A tryptophan carried on a loop is the most distinctive residue of the site considered here, on a DUF1488 family protein from Paraburkholderia. The binder is a 122-residue nanobody. All structures and binding effects described below are computed, and none is an experimental finding.

Target sequence: MEAIIEETISEEAPRVLPDKSGVAFCITSGKTSADCVVSIRALEDWFWLPRGADTARVLTTFSDGYGRIRAVAERRVRASSGQHVYLKTDDFRSRG

Starting nanobody: QVQLVESGGGLVQAGGSLRLSCAASGRTSSIYLVGWFRQAPGKERDIVAAIWIAKGSTYYADSVKGRFTISRDNAKNTVYLQMNSLKPEDTAVYYCNAKSPDSDSDDDPGSWGQGTQVTVSS

The predicted pose of the binder on its target:
């Protein structure tokens, strides 16, 4: 293993997971921070990411939709008190 | 609930222009993303362009970049697609769609309107 150890605090950018199942990112909500992943399926369903999109398209879609993604993530953090949040398609739906 | 009405389609010669309108009514204040899609006979519905309402960021499919422009006017309830340099392969039914926290699945047939036909003759 080599220099990719997560020792530094400079790793702030969102990244596509190695298995391409989602985009990892971090948020701070009040006094807490949470490690979050938004699923690729949610990006497809709620932000019109094309199926089979390459990494650049995934990250652009994430960046453009970040405001909505963050709002959903913050809601999940408040509701569950969790520090590790996985956002599925249903998390973007209004509670009914 | 948001109602969307597409208009502005028609028959046009190759090289011509059309401007499509997507008028939204109902509960429009939570809309965060509006997109134009098209479906040609025998093909799947494909995204053409999209605009993020708060940021104004835009997306265009490669096949229309430089020719189509998506925009939102001051009325805030209408999104336009300006289509220039039209080609016969742009022939399709064009649909608009909008995302809000209350949106239904895009896979639900009832979530799409009738669309507006664009026919580009050679």
């Amino acid at each position: 293993m080599e220099a990719i150890i997560e020792e530094t605090i400079s790793e702030e950018a969102p990244r596509v997971l190695p298995d391409k199942s989602g985009v990892a990112f971090c948020i701070t909500s009040g006094k807490t921070s949470a490690d979050c992943v938004v699923s690729i399926r949610a990006l497809e369903d709620w932000f019109w990411l094309p199926r089979g999109a390459d990494t650049a398209r995934v990250l652009t879609t994430f960046s453009d939709g970040y405001g909505r993604i963050r709002a959903v993530a913050e809601r999940r953090v408040r509701a569950s008190s969790g520090q590790h949040v996985y956002l599925k398609t249903d998390d973007f739906r209004s509670r009914g | 609930q948001v109602q969307l009405v597409e208009s502005g389609g028609g028959l046009v010669q190759a090289g011509g222009s059309l401007r499509l309108s997507c008028a939204a009514s109902g509960r429009t204040s939570s809309i965060y993303l509006v997109g134009w899609f098209r479906q040609a006979p025998g093909k799947e519905r494909d995204i053409v362009a999209a605009i993020w309402i708060a940021k104004g960021s835009t997306y265009y499919a490669d096949s229309v970049k430089g020719r189509f422009t998506i925009s939102r006017d001051n009325a805030k309830n209408t999104v336009y697609l300006q289509m220039n340099s039209l080609k016969p392969e742009d022939t399709a039914v064009y649909y608009c769609n909008a995302k809000s926290p209350d949106s239904d699945s895009d896979d639900d047939p009832g979530s799409w309107g009738q669309g507006t036909q664009v026919t580009v003759s050679s």

Numbering is sequential along each chain and follows no antibody scheme. In the starting model, that tryptophan, target Trp48, lies among the binder's Leu33, Phe37, Ile47, Asn97, Lys99 and Asp106. Nearby, target helices present Asp45, Trp46 and Phe47, along with a stretch running from Arg57 to Arg68. Each step makes one mutation in the incumbent, the best binder so far.

## Step 1: N97M

For the N97M variant, we expect binding to be far weaker than the incumbent's. Binder Asn97, at the base of CDR3, rests against target Trp48. With methionine, the complex cannot be modelled with confidence, perhaps because the longer side chain crowds the indole ring.

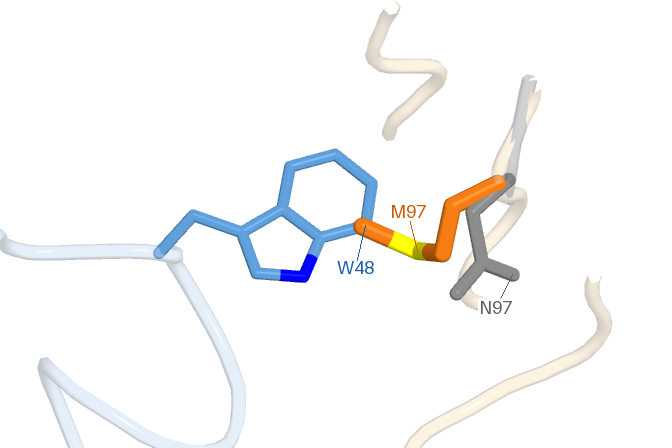
N97M overlaid on the earlier pose near Trp48, with the old side chain gray, the new one orange and the target blue. Each close-up shows one of several predicted models, with close polar atoms joined by dashes; some don't hold up in repeat predictions, and the text doesn't count them.

## Step 2: D102S

The D102S variant gains predicted affinity and becomes the incumbent. Asp102 in CDR3 hydrogen-bonds to target Ser94, whereas the smaller, neutral serine only grazes it. These contacts do not explain the gain.

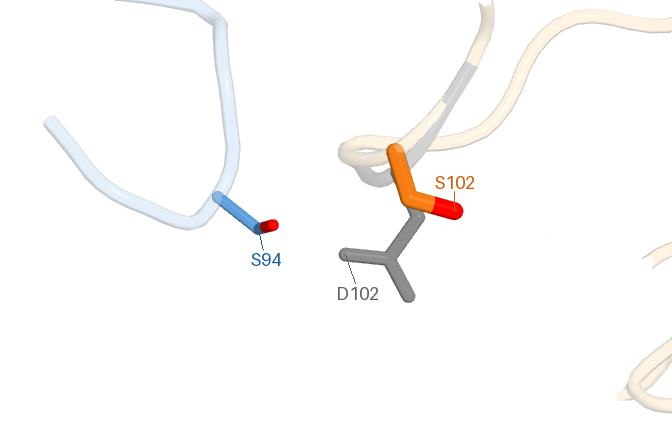
D102S beside target Ser94.

## Step 3: K99Y

The computed consequence of K99Y is greatly weakened binding. Lys99 in CDR3 lies along target Trp46 and Trp48 and hydrogen-bonds to the backbone of Asp45. Tyrosine yields no reliable pose, suggesting that a rigid ring cannot follow the path of the slender, positively charged lysine.

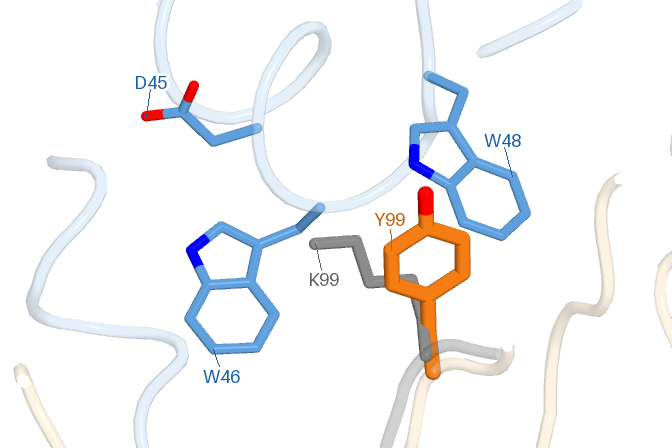
K99Y on the earlier pose, with target Asp45, Trp46 and Trp48.

## Step 4: I53L

Versus the incumbent, I53L is predicted to bind worse. Neither residue at this CDR2 position keeps a steady contact with the target, so the cause may be indirect, such as an effect of side-chain branching on loop shape.

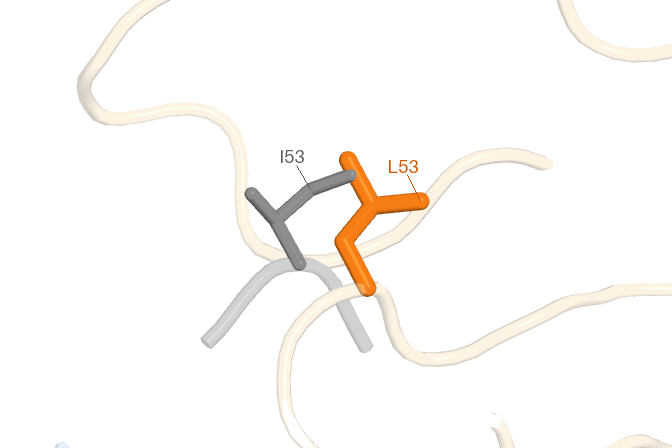
I53L, with no target residue near enough to draw.

## Step 5: K55Y

Against the incumbent, K55Y loses heavily on modelled affinity. Lys55 in CDR2 forms a salt bridge with target Asp64 and a hydrogen bond to the backbone of Ser63. The variant cannot be placed confidently, plausibly because tyrosine adds bulk and removes the charge that complements the aspartate.

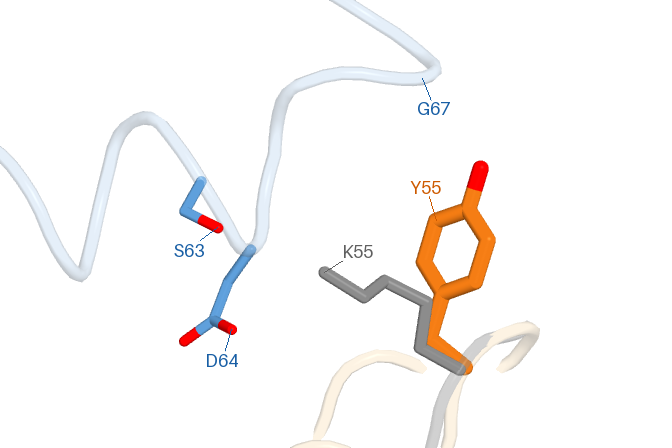
K55Y on the earlier pose, with target Ser63, Asp64 and Gly67.

## Step 6: S57L

The predicted affinity of S57L comes out far behind the incumbent's. The hydroxyl of Ser57, also in CDR2, hydrogen-bonds to target Asp64. Leucine gives no dependable complex, and would probably put a larger, nonpolar group beside the carboxylate with no donor to satisfy it.

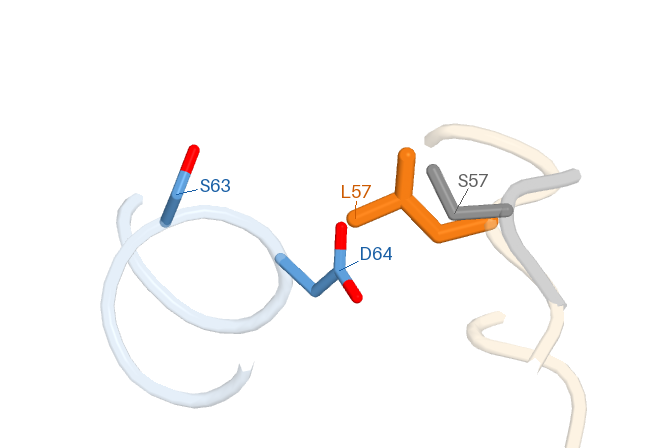
S57L on the earlier pose, with target Ser63 and Asp64.

## Step 7: P101T

For P101T, we expect much weaker binding than the incumbent's. Pro101 in CDR3 sits against target Arg68, and its backbone hydrogen-bonds to that of target Ser94. Threonine leaves the binding geometry uncertain. Proline restricts backbone rotation, and may thereby hold the loop in a shape that fits.

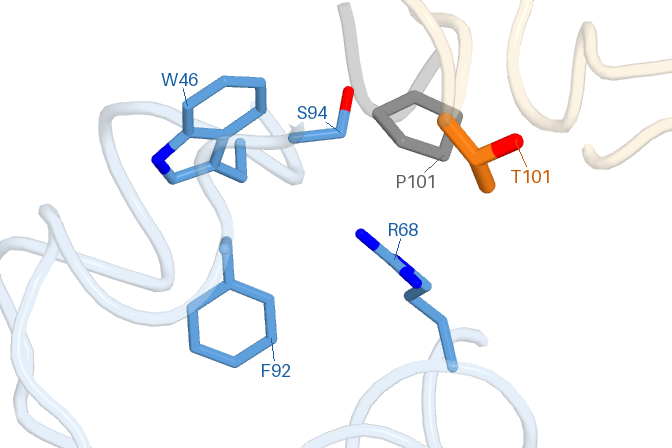
P101T with target Trp46, Arg68, Phe92 and Ser94.

## Step 8: S100N

The S100N variant loses a great deal of predicted affinity. Ser100 in CDR3 only brushes target Trp46, yet asparagine produces no trustworthy pose. So slight a contact does not account for the loss, although the loop itself may lack room for the larger amide.

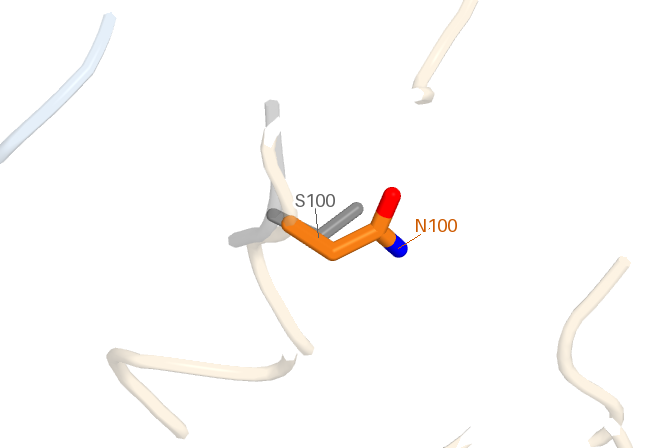
S100N, with no target residue near enough to draw.

## Step 9: D106Y

The modelled consequence of D106Y is sharply weakened binding. Asp106 in CDR3 hydrogen-bonds to target Trp48, whose indole NH is a natural partner for a carboxylate. No convincing complex emerges with tyrosine, which probably cannot put an acceptor in the same place.

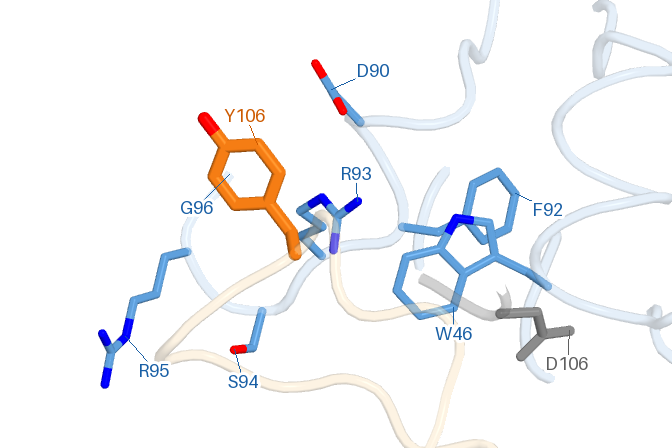
D106Y on the earlier pose, with target residues including Trp46, Phe92, Arg93 and Ser94.

## Step 10: P101V

Versus the incumbent, P101V is computed to bind far worse. Valine offers no reliable counterpart to the pose in which proline meets target Arg68 and Ser94. Polar threonine and nonpolar valine fare alike, which points to the loss of the proline ring, or to their shared beta branching, more than to polarity.

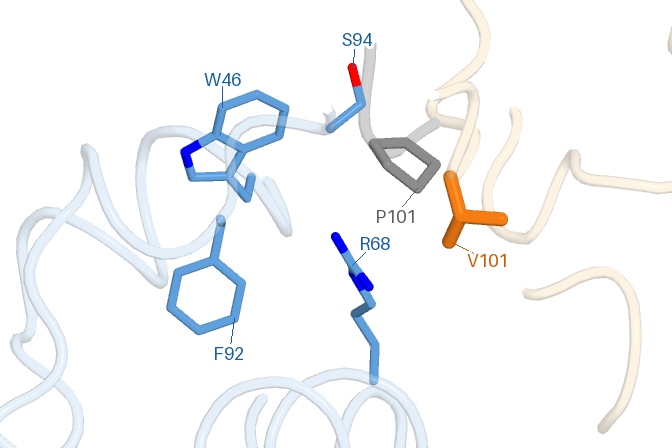
P101V with target Trp46, Arg68, Phe92 and Ser94.

## Step 11: S57R

Against the incumbent, S57R loses by a wide margin on predicted affinity. Arginine could in principle replace serine's hydrogen bond to target Asp64 with a salt bridge, but the variant has no well-defined placement. Together with S57L, this suggests that the position needs a small side chain, even when a larger one brings a complementary charge.

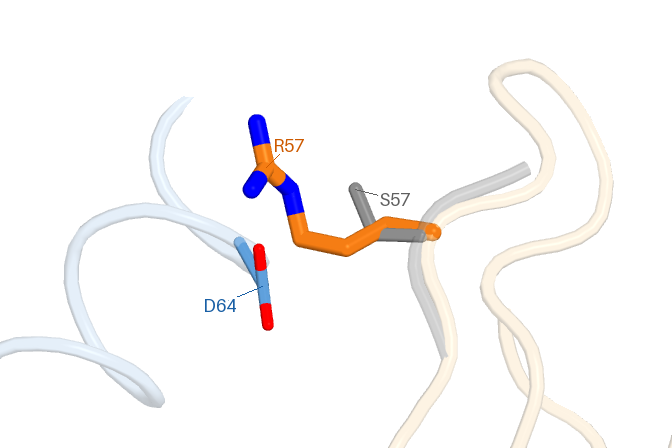
S57R on the earlier pose, with target Asp64.

## Step 12: Y32G

The computed affinity of Y32G falls far behind the incumbent's. Tyr32 in CDR1 lies against target Phe47 and Arg68 and hydrogen-bonds to the backbone of Trp46. Glycine gives no credible pose, probably because it removes both ring and hydroxyl while loosening the loop.

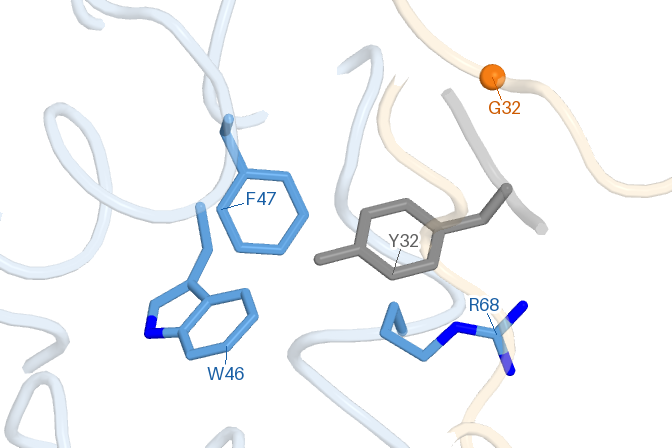
Y32G with target Trp46, Phe47 and Arg68.

## Step 13: W52F

For W52F, we expect binding to be far stronger, and the variant, which retains D102S, becomes the incumbent. Phenylalanine at this CDR2 position covers the same target residues as tryptophan: Phe47, Asp64 and Gly65. Elsewhere, binder Ala50 now meets target Trp48, and binder Lys55 gains a hydrogen bond to target Ser63. The bonds from binder Lys99 and Pro101 to the target backbone at Asp45 and Ser94 are lost. The smaller ring may let CDR2 settle more closely, with some adjustment of CDR3.

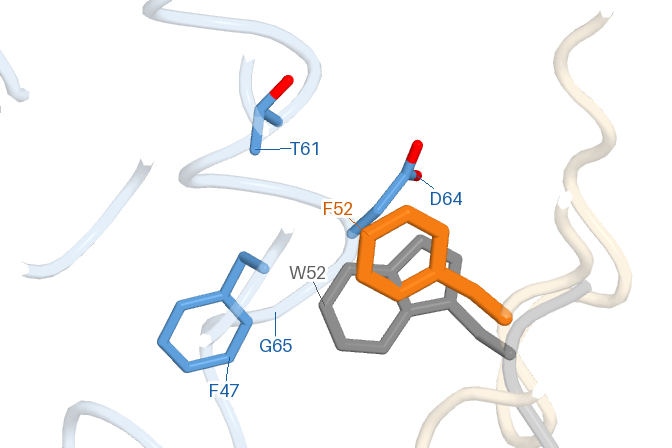
W52F with target Phe47, Thr61, Asp64 and Gly65.

## Step 14: D106W

The D106W variant suffers a large loss of predicted affinity. The aspartate that hydrogen-bonds to target Trp48 gives way to a ring that is a poor acceptor, and the complex becomes uncertain. As with D106Y, aromatic bulk appears to be no substitute for a short carboxylate.

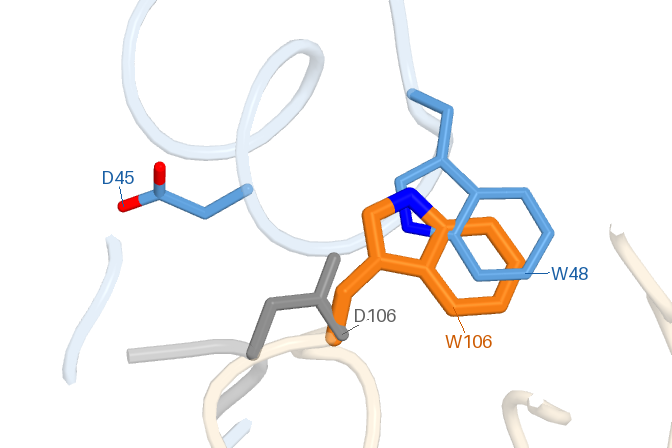
D106W on the earlier pose, with target Asp45 and Trp48.

## Step 15: D104G

The predicted consequence of D104G is roughly preserved binding, and the incumbent stays. Asp104 in CDR3 skims target Trp46 and Ser94. Glycine keeps only the marginal contact with Trp46, while binder Lys99 regains its bond to the target Asp45 backbone. The side chain at 104 seems to contribute little.

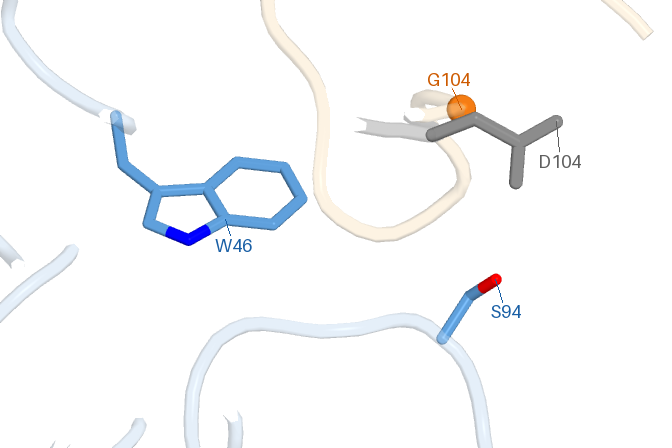
D104G with target Trp46 and Ser94.

## Step 16: F52Y

Versus the incumbent, F52Y is predicted to bind far worse. Tyrosine still contacts target Phe47, Asp64 and Gly65, but binder Lys55 loses its bond to target Ser63. Binder Lys99 and Pro101 recover their bonds to the target backbone, and Pro101 also rests on Ser94. This partial return to the pattern seen with tryptophan suggests that the added hydroxyl is too bulky or too polar for the fit that phenylalanine achieves.

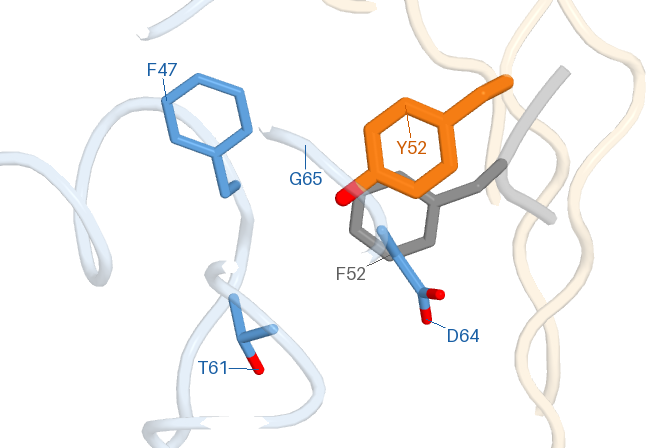
F52Y with target Phe47, Thr61, Asp64 and Gly65.

## Step 17: Y59F

Against the incumbent, Y59F loses heavily on computed affinity. Tyr59 in CDR2 leans on target Arg57 and hydrogen-bonds to target Asp64, whereas phenylalanine keeps only the Arg57 contact. Binder Lys99 and Pro101 again recover their bonds to the target backbone, apparently without making up for the missing hydroxyl.

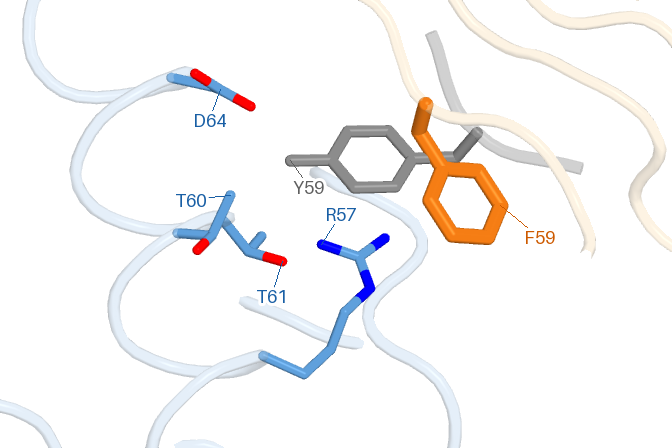
Y59F with target Arg57, Thr60, Thr61 and Asp64.

## The resulting design

The best design overall comes from step 13 and carries D102S and W52F. It is predicted to bind far better than the starting nanobody, and its interface is modelled with confidence.

Final nanobody: QVQLVESGGGLVQAGGSLRLSCAASGRTSSIYLVGWFRQAPGKERDIVAAIFIAKGSTYYADSVKGRFTISRDNAKNTVYLQMNSLKPEDTAVYYCNAKSPSSDSDDDPGSWGQGTQVTVSS

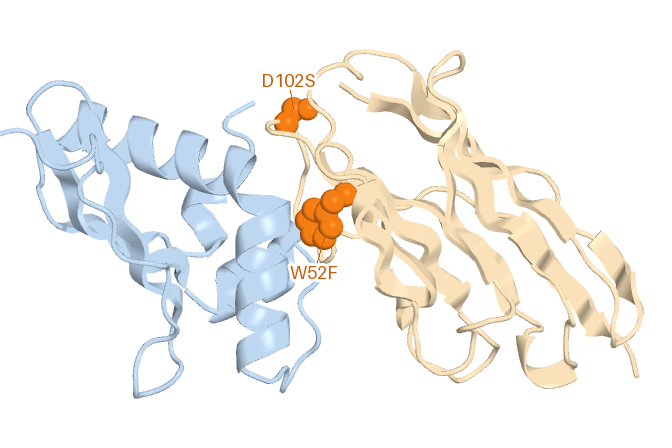
The final complex, with the target pale blue, the binder pale orange and the side chains changed by D102S and W52F as orange spheres.

## What the target asks of a binder

Around target Trp46, Phe47 and Trp48, the predictions favor close packing combined with well-placed polar groups. The binder supplies an aromatic ring and hydroxyl at Tyr32, a compact amide at Asn97, a long flexible chain at Lys99 and a short acceptor at Asp106. Its Leu33, Phe37, Ile47 and Ala50 form a hydrophobic surround for Trp48, although no step tests them.

Around target Asp64, they favor a plain phenyl ring at binder position 52, supported by hydrogen-bond donors: lysine at 55, a small serine at 57 and tyrosine at 59. Elsewhere in the binder they prefer Ile53, Ser100, a rigid Pro101 against target Arg68, and serine over aspartate at 102, whose backbone bonds to target Ser94 in the final model. Position 104 tolerates glycine.

The predictions argue against replacing the binder's polar contact residues with bulkier ones, giving up Tyr32 or Pro101, and enlarging the ring at 52. Hydroxyl groups are best judged by their partners: one is favored at 59, where it reaches target Asp64, and is to be avoided at 52, where it forms no bond to the target.